# Side-chain swaps in an antibody Fv against Hfq

The target was the bacterial RNA chaperone Hfq.

Target sequence: MVKTKINIQDQYLNNVRREKAQVSVRLVSGVDLEGSLKAFDNFCVVLKSGDTYHLLYKHAIESVRPFTPLKKFEAIYENF

Starting Fv, with each chain numbered sequentially: VH: EVQLVQSGGGLVKPGGSLRLSCAASGITFSNSYMSWVRQAPGKGLEWVSVINSLGSTYYADSVKGRFTISRDNSKNTLYLQMNSLRAEDTAVYYCARRRSPHTPYELEPYWGQGTLVTVSS VL: DIQMTQSPSSLSASVGDRVTITCRASQSIKGIFNWYQQKPGKAPKLLIYATKKLQSGVPSRFSGSGSETEFTLTISSLHPDDFATYYCQQYDASFRWTFGQGTKVEIK

Folding the sequences together gives this model.
């Protein structure tokens, strides 16, 4: 049986959106932006930071950290 | 060692203006979220304003339109310009650097020593 | 806008007593929830961060718990040094900091 390829990026970002989790996004420039994930595709993330919607290109993102642990994502990892 | 040193307080008449300063050392100032918090005499803590690392600003409703937070990264200094001051703005004003989710090893948000602002006829 | 209400507003207790302070939020907290201690004439000092994590240098008699709308700070055995005012605080990605109104703890 062929294993389904896990797309960790998609799983993580989907869980952030589904849980309406607030996140800190660290850009490769060293800037931290805090906000709510509103949308994403293969190339971009839309982050609402305060009253401003930022279109962030994924190649400029170093990491994404939620303010509190993601419930579903951590439970998924614990079963691996 | 992180230090936040405040200046610029004092006595001012209603309708007047003051600018508070908060000089930072021992942190990466340009990447910090910086806030102002005030405490009226005998009262609790009230958040006033924040400025993020990109210079975006946010304000409590009680000060919106009258106060302006700003930063000068070349001087590692945070400012609060207070205009149209009212008696209810009388408080000790603290600057503070708040904890970031990307910095889990920082032990404590750092607070300035406080600057008294008195608005009185 | 999130409002946070602490109870009690003040209390008197004896050395060795167990003290519990409650903070209730008007909405479920999605950001970071903290507890501060403040003594007269001093800036606030962080005790508990992220609901239950003890700040370095804070005695283990302090503990935090809670989730969603209800959070507690517990002092398992009150010391004379714990005479202070305590504030709950949260912040989130809307950048607003919210403080409770404070709880003054007085030693009998």
């Amino acid at each position: 049986m062929v294993k389904t390829k896990i797309n960790i990026q998609d799983q993580y970002l989907n869980n952030v959106r589904r849980e309406k989790a607030q996140v800190s996004v660290r850009l490769v420039s060293g800037v931290d932006l805090e906000g709510s994930l509103k949308a994403f595709d293969n190339f971009c993330v839309v982050l609402k930071s305060g009253d401003t919607y930022h279109l962030l290109y994924k190649h400029a993102i170093e990491s994404v950290r939620p303010f509190t642990p993601l419930k579903k994502f951590e439970a998924i990892y614990e079963n691996f | 060692e992180v230090q936040l040193v405040q200046s610029g307080g004092g006595l001012v008449k209603p309708g007047g203006s003051l600018r508070l300063s908060c000089a930072a050392s021992g942190i990466t100032f340009s990447n910090s979220y910086m806030s102002w918090v005030r405490q009226a005499p005998g009262k609790g803590l009230e958040w006033v304003s924040v400025i993020n690392s990109l210079g975006s600003t946010y304000y409590a409703d009680s000060v919106k339109g009258r106060f302006t937070i700003s930063r000068d990264n070349s001087k590692n200094t945070l400012y609060l310009q207070m205009n149209s001051l009212r008696a209810e703005d009388t408080a000790v004003y603290y600057c503070a650097r708040r904890r970031s989710p990307h910095t889990p090893y920082e032990l404590e948000p750092y607070w300035g020593q406080g600057t008294l602002v008195t608005v009185s006829s | 806008d999130i409002q946070m209400t602490q109870s009690p507003s003040s209390l008197s207790a004896s050395v060795g007593d167990r003290v519990t302070i409650t903070c209730r939020a008007s909405q479920s907290i999605k950001g970071i929830f903290n507890w501060y201690q403040q003594k007269p004439g001093k800036a606030p000092k962080l005790l508990i961060y992220a609901t239950k994590k003890l700040q370095s240098g804070v005695p283990s008699r302090f503990s935090g718990s809670g989730s969603e709308t209800e959070f507690t700070l517990t002092i398992s055995s009150l010391h004379p040094d714990d005479f202070a005012t305590y504030y709950c605080q949260q912040y989130d990605a809307s950048f607003r900091w919210t403080f409770g109104q404070g709880t003054k703890v007085e030693i009998k």

All structures and binding effects here were computed rather than measured, so however believable, they remain predictions.

## Light Y91W and A93Y

Light Y91W plus A93Y decreased predicted affinity. In CDR-L3, Tyr91 had only grazed target Phe67, while Ala93 had nestled against target Gln22, Glu34 and Gly35, its backbone hydrogen-bonding to Gln22. The variant could not be placed reliably on Hfq. Larger rings may have crowded this close fit, though neither swap could be blamed individually.

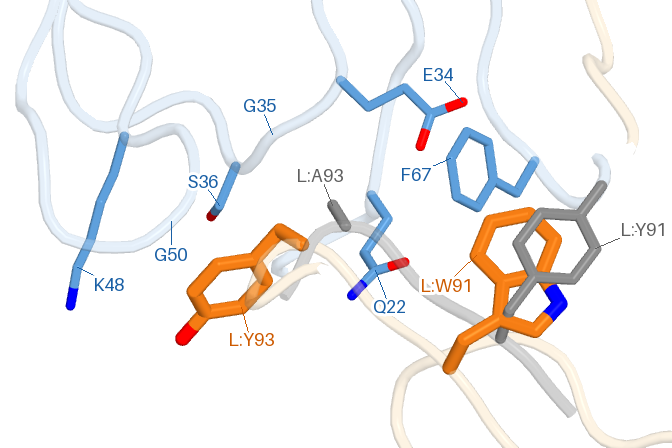
Light Y91W and A93Y near target Gln22, Glu34, Gly35 and Phe67, with old side chains gray, new ones orange and target residues blue. The close-ups each come from a single predicted structure, whose polar contacts are dashed; only those that persist from model to model count as bonds in the text.

## Light A93S

With light A93S, predicted affinity held about steady. Serine kept the backbone hydrogen bond and the packing on target Gln22 and Gly35. Packing on target Glu34 lapsed, as did light Asp92's contact with Gln22. A small polar residue seemed tolerable, but the starting Fv remained the best design so far.

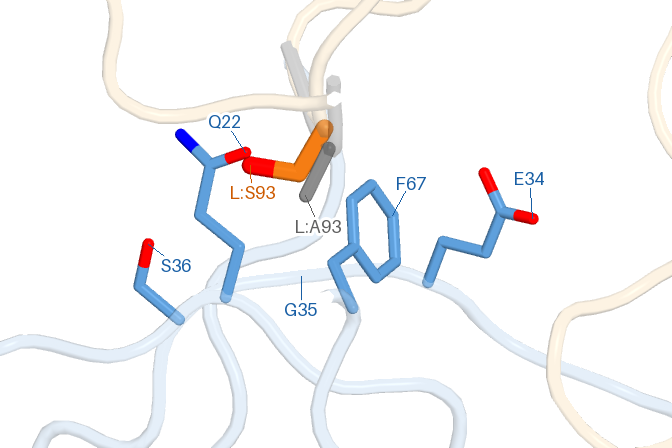
Light A93S beside target Gln22, Glu34 and Gly35.

## Heavy S100G and light I32R

Predicted affinity decreased sharply with heavy S100G and light I32R. Ser100 in CDR-H3 had merely brushed target Ser24 and Asp32, whereas Ile32 in CDR-L1 had rested on target Phe67. No dependable complex emerged. Replacing a hydrophobic contact with a long, charged side chain was a plausible cause, but this pair alone could not establish it.

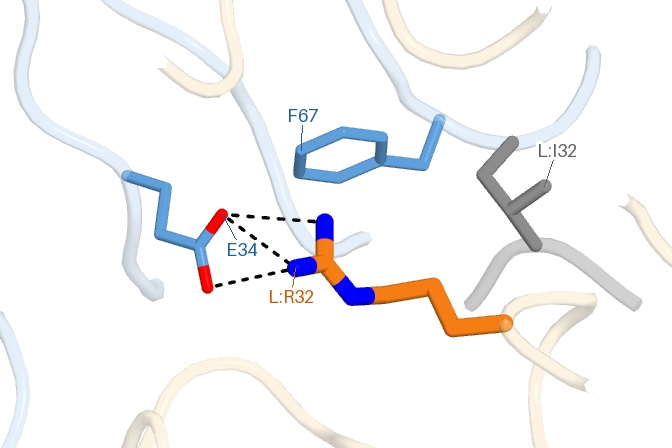
Light I32R with target Glu34 and Phe67.

## Heavy L54R and light A93F

Combining heavy L54R with light A93F caused a large decrease in predicted affinity. Leu54 in CDR-H2 had covered target Val31 and Leu33, a greasy strand surface well matched to leucine. Charge there, a ring in Ala93's snug site, or both could have done the damage. The binding mode was too uncertain to tell.

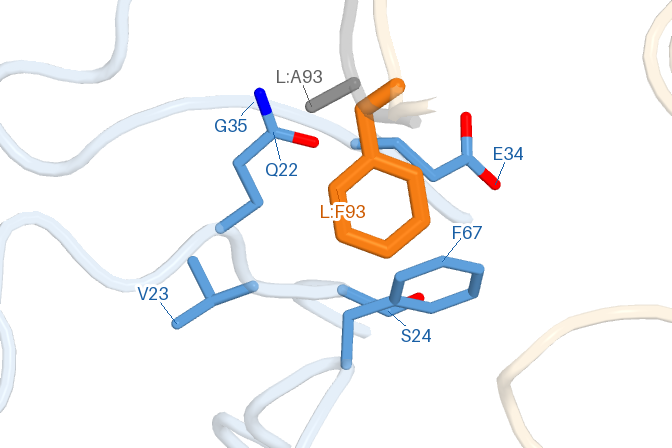
Light A93F among target Gln22, Ser24, Glu34, Gly35 and Phe67.

## Heavy S100T

Heavy S100T left predicted affinity essentially unchanged. Serine had skimmed target Ser24 and Asp32, and threonine skimmed target Asp32 and Glu34. The extra methyl group apparently found nothing useful to pack against, and the swap was not kept.

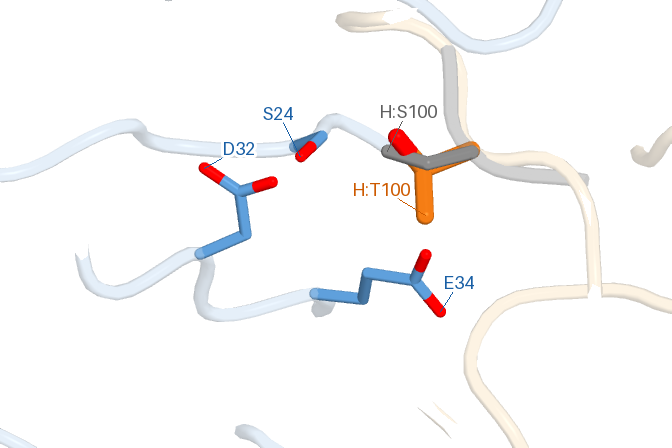
Heavy S100T near target Ser24, Asp32 and Glu34.

## Light Y91N and D92N

A decrease in predicted affinity followed light Y91N and D92N. Together they removed the ring near target Phe67 and the charge from Asp92, which had leaned on target Gln22. Either might have helped shape CDR-L3, but without a trustworthy pose the cause stayed open.

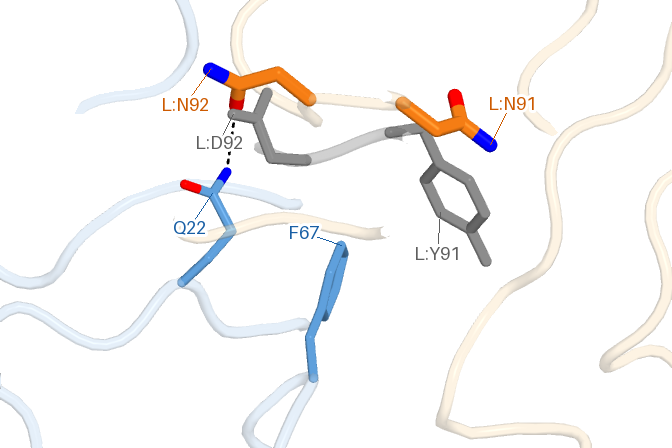
Light Y91N and D92N with target Gln22 and Phe67.

## Heavy H102R

For heavy H102R, predicted affinity barely moved. His102 in CDR-H3 had hydrogen-bonded to target Ser24 and packed against Ser24, Val25, Arg26, Asp32 and Arg65 on the target's strands. Arginine gave this up and put its positive charge near target Arg26. Light Ala93 gained a backbone hydrogen bond to target Gly50, but the contacts did not really explain such a mild result. Histidine stayed.

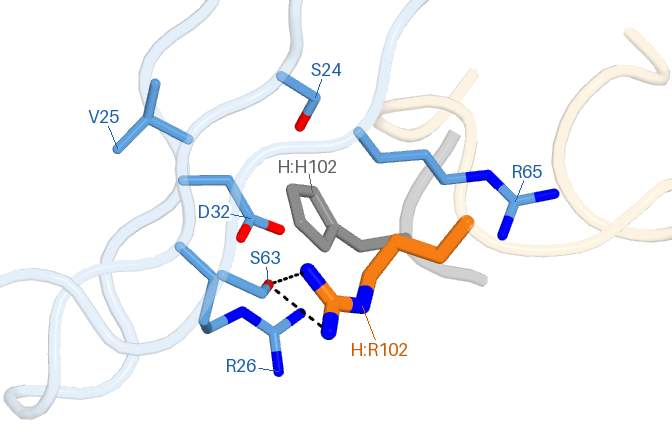
Heavy H102R facing target Ser24, Val25, Arg26, Asp32 and Arg65.

## Heavy S100G

On its own, heavy S100G increased predicted affinity, giving the best design so far. Glycine scarcely reached target Glu34, so the benefit was probably indirect, with a freer backbone letting CDR-H3 settle differently. Heavy Pro101 lost its backbone hydrogen bond to target Arg65 but gained packing on target Pro66, and light Ala93 reached target Phe67. This also pointed to light I32R as the likely problem in the earlier pair.

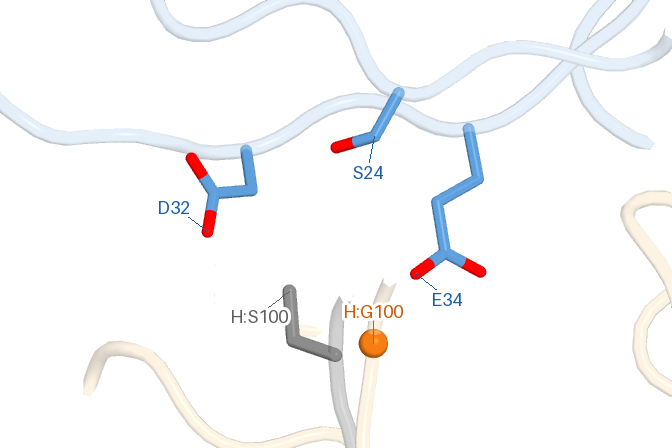
Heavy S100G near target Ser24, Asp32 and Glu34.

## Heavy Y58L

Predicted affinity decreased when heavy Y58L was added. The CDR-H2 tyrosine had lain against Gly50 in a target loop, while leucine made only glancing contact with target Asp51. Glycine leaves its backbone exposed, which a flat ring probably covered better than a shorter, branched side chain could.

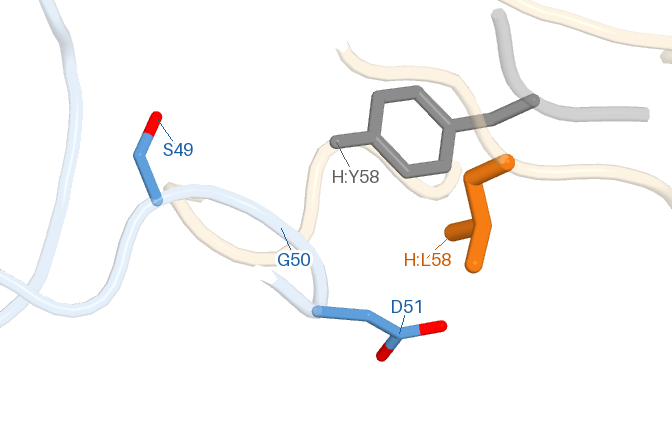
Heavy Y58L beside target Ser49, Gly50 and Asp51.

## Light D92S and A93L

Light D92S with A93L decreased predicted affinity steeply. Both original residues had touched target Gln22, and Ala93 had also fitted against target Glu34, Gly35 and Phe67. The variant had no convincing placement. Bulk at light 93 was again a suspect, although losing Asp92 could have contributed.

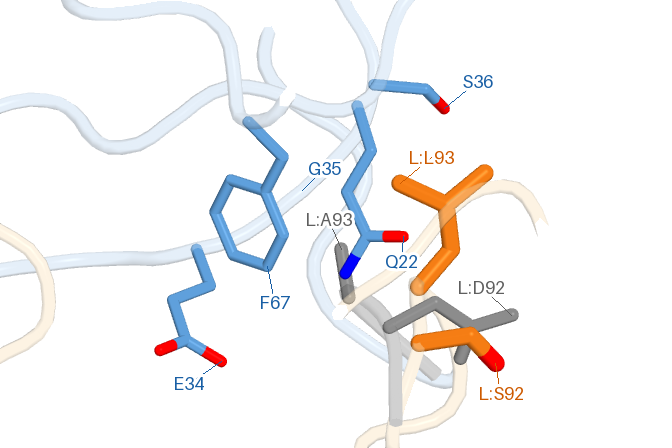
Light D92S and A93L near target Gln22, Glu34, Gly35 and Phe67.

## Heavy S53N

Heavy S53N brought an increase in predicted affinity and joined S100G in the best design so far. Like serine, asparagine hydrogen-bonded from CDR-H2 to the backbone of target Asp32. Heavy Pro104 gained packing on target Arg65, while heavy Pro101 left target Arg65 and Pro66, and heavy Tyr33 lost its hydrogen bond to the target Glu34 backbone. The amide may have met the strand at a better angle, but these mixed changes offered no clear explanation.

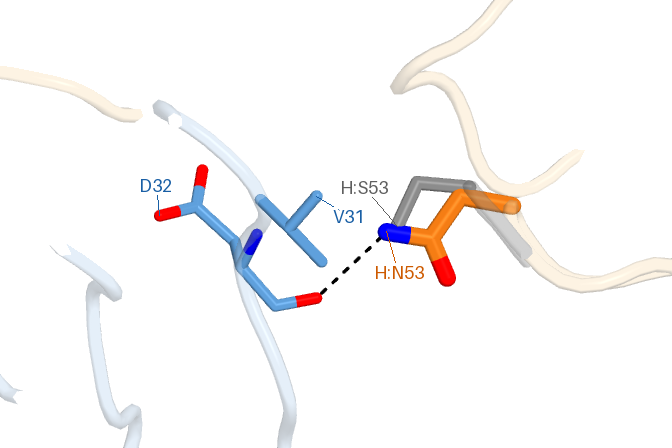
Heavy S53N next to target Val31 and Asp32.

## Light Y91R

Introducing light Y91R decreased predicted affinity. Tyr91 had no lasting target contact by this point, whereas arginine formed a salt bridge with target Glu34, and heavy Thr103 gained a backbone hydrogen bond to target Arg65. New bonds were not enough. Since tryptophan and asparagine had also appeared here in losing variants, tyrosine may have been supporting the Fv's own loops.

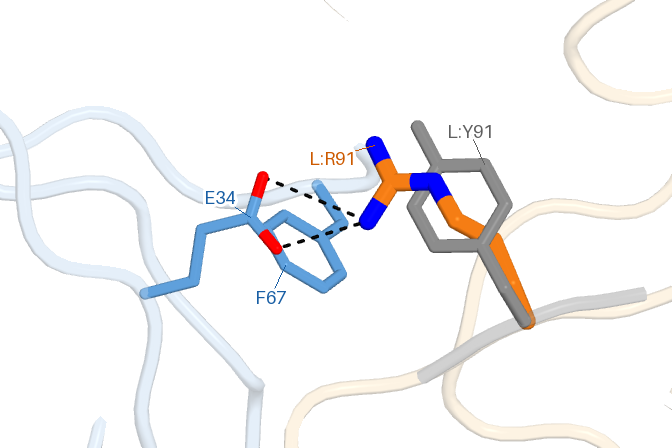
Light Y91R with target Glu34 and Phe67.

## Heavy Y33W

Predicted affinity also decreased with heavy Y33W. Tyr33 in CDR-H1 had packed on target Glu34, and tryptophan extended that contact to target Leu33. However, heavy Pro104 lost touch with target Arg65. The wider ring may have nudged CDR-H3, costing more than it added.

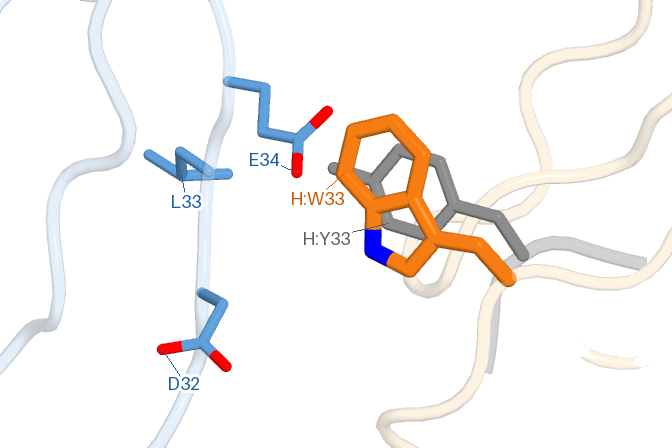
Heavy Y33W against target Asp32, Leu33 and Glu34.

## Heavy N53D and light A93F

Pairing heavy N53D with light A93F produced a large decrease in predicted affinity, and no reliable pose. Unlike asparagine, aspartate normally cannot donate a side-chain hydrogen bond, and it would bring negative charge near target Asp32. Phenylalanine could have disrupted Ala93's close packing and its backbone bonds to target Gln22 and Gly50. Either swap might have been responsible.

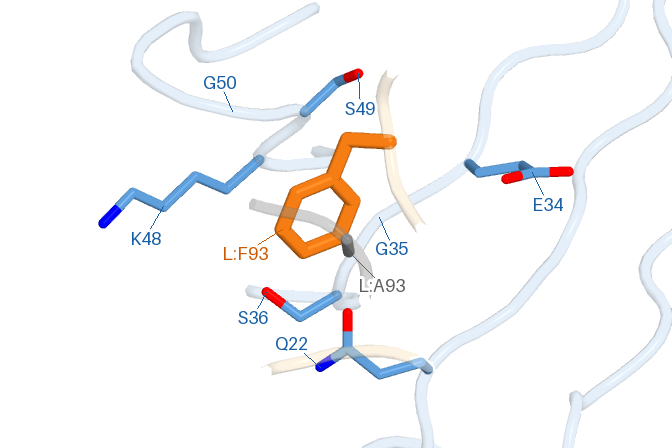
Light A93F among target Gln22, Glu34, Gly35 and Gly50.

## Heavy F29I and P101V

Heavy F29I and P101V together increased predicted affinity, and both were carried forward. Position 29 in CDR-H1 had no persistent target contact before or after. Pro101 had packed only on target Phe67, whereas valine also reached target Ser24 and Arg65 and made a backbone hydrogen bond to target Glu34. Valine has the backbone NH that proline lacks, making it the likelier contributor, though neither swap was tested alone.

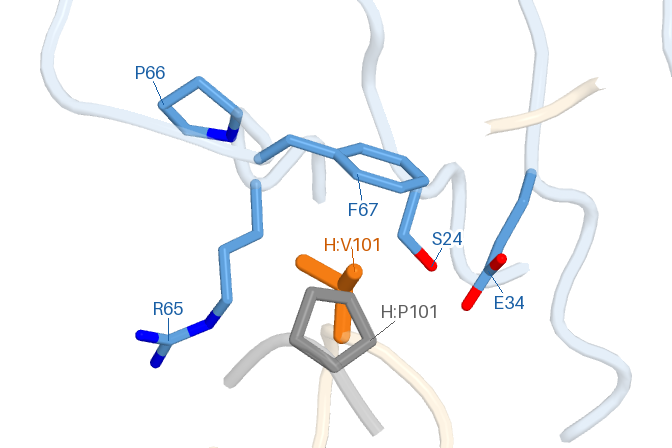
Heavy P101V with target Ser24, Glu34, Arg65 and Phe67.

## Heavy Y33N

Heavy Y33N made little difference to predicted affinity and was not kept. Tyrosine had been packing on and hydrogen-bonding to target Glu34, which asparagine hardly reached, and heavy Val101 lost its bond to Glu34 too. Gains elsewhere may have compensated: heavy Tyr58 hydrogen-bonded to the target Asp51 backbone, heavy His102's backbone bonded to target Arg65, and light Glu68 formed a salt bridge with target Lys71.

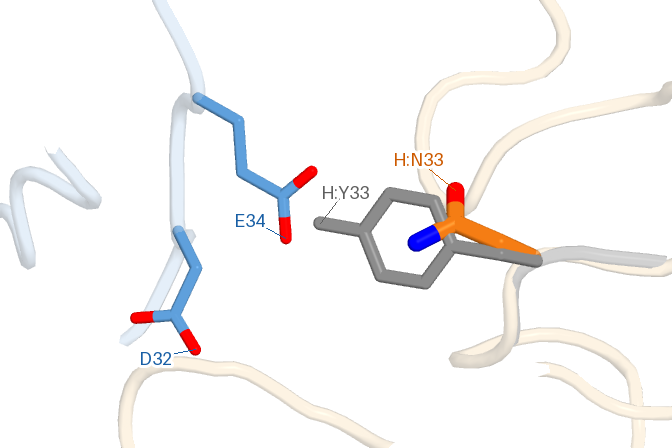
Heavy Y33N near target Asp32 and Glu34.

## The resulting design

The best design overall carried heavy F29I, S53N, S100G and P101V, with the light chain unchanged. Its predicted affinity showed a large increase over the start, and its interface was modelled with confidence.

Final Fv: VH: EVQLVQSGGGLVKPGGSLRLSCAASGITISNSYMSWVRQAPGKGLEWVSVINNLGSTYYADSVKGRFTISRDNSKNTLYLQMNSLRAEDTAVYYCARRRGVHTPYELEPYWGQGTLVTVSS VL: DIQMTQSPSSLSASVGDRVTITCRASQSIKGIFNWYQQKPGKAPKLLIYATKKLQSGVPSRFSGSGSETEFTLTISSLHPDDFATYYCQQYDASFRWTFGQGTKVEIK

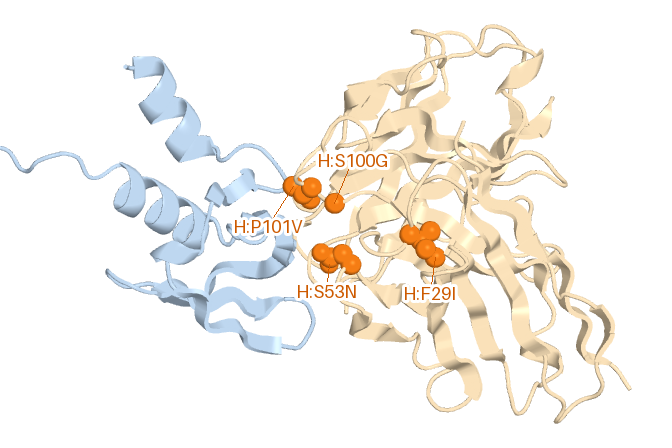
The whole final complex, with Hfq pale blue, the Fv pale orange and side chains that differ from the start as orange spheres.

## What Hfq wants from a binder

The predictions favored a close fit along the target strand from Asp32 to Gly35. That meant a neutral hydrogen-bonding residue at heavy 53, preferably asparagine, with hydrophobic heavy Leu54 on target Leu33. Heavy Arg98, never varied, supplied a salt bridge to target Glu34, and heavy Tyr33 also engaged that residue, although asparagine served about as well.

In CDR-H3, they favored glycine at heavy 100 and, alongside heavy Ile29, valine at heavy 101 against target Ser24, Arg65 and Phe67. Heavy His102 made broad contact and hydrogen-bonded to target Ser24 and Ser63, yet arginine had been tolerated there. Around the target's loops, the preferred residues were aromatic heavy Tyr58 on Gly50, hydrophobic light Ile32 on Phe67, and a small residue at light 93 by Gln22, with light Tyr91 and Asp92 retained.

The predictions argued against tryptophan at heavy 33, leucine at heavy 58 and arginine at light 91, and probably at light 32. Bulk at light 93 always accompanied a decrease in predicted affinity, though only in paired swaps, and heavy Arg54 and Asp53 carried the same doubt. Extra bulk or an extra salt bridge was no guarantee of tighter predicted binding.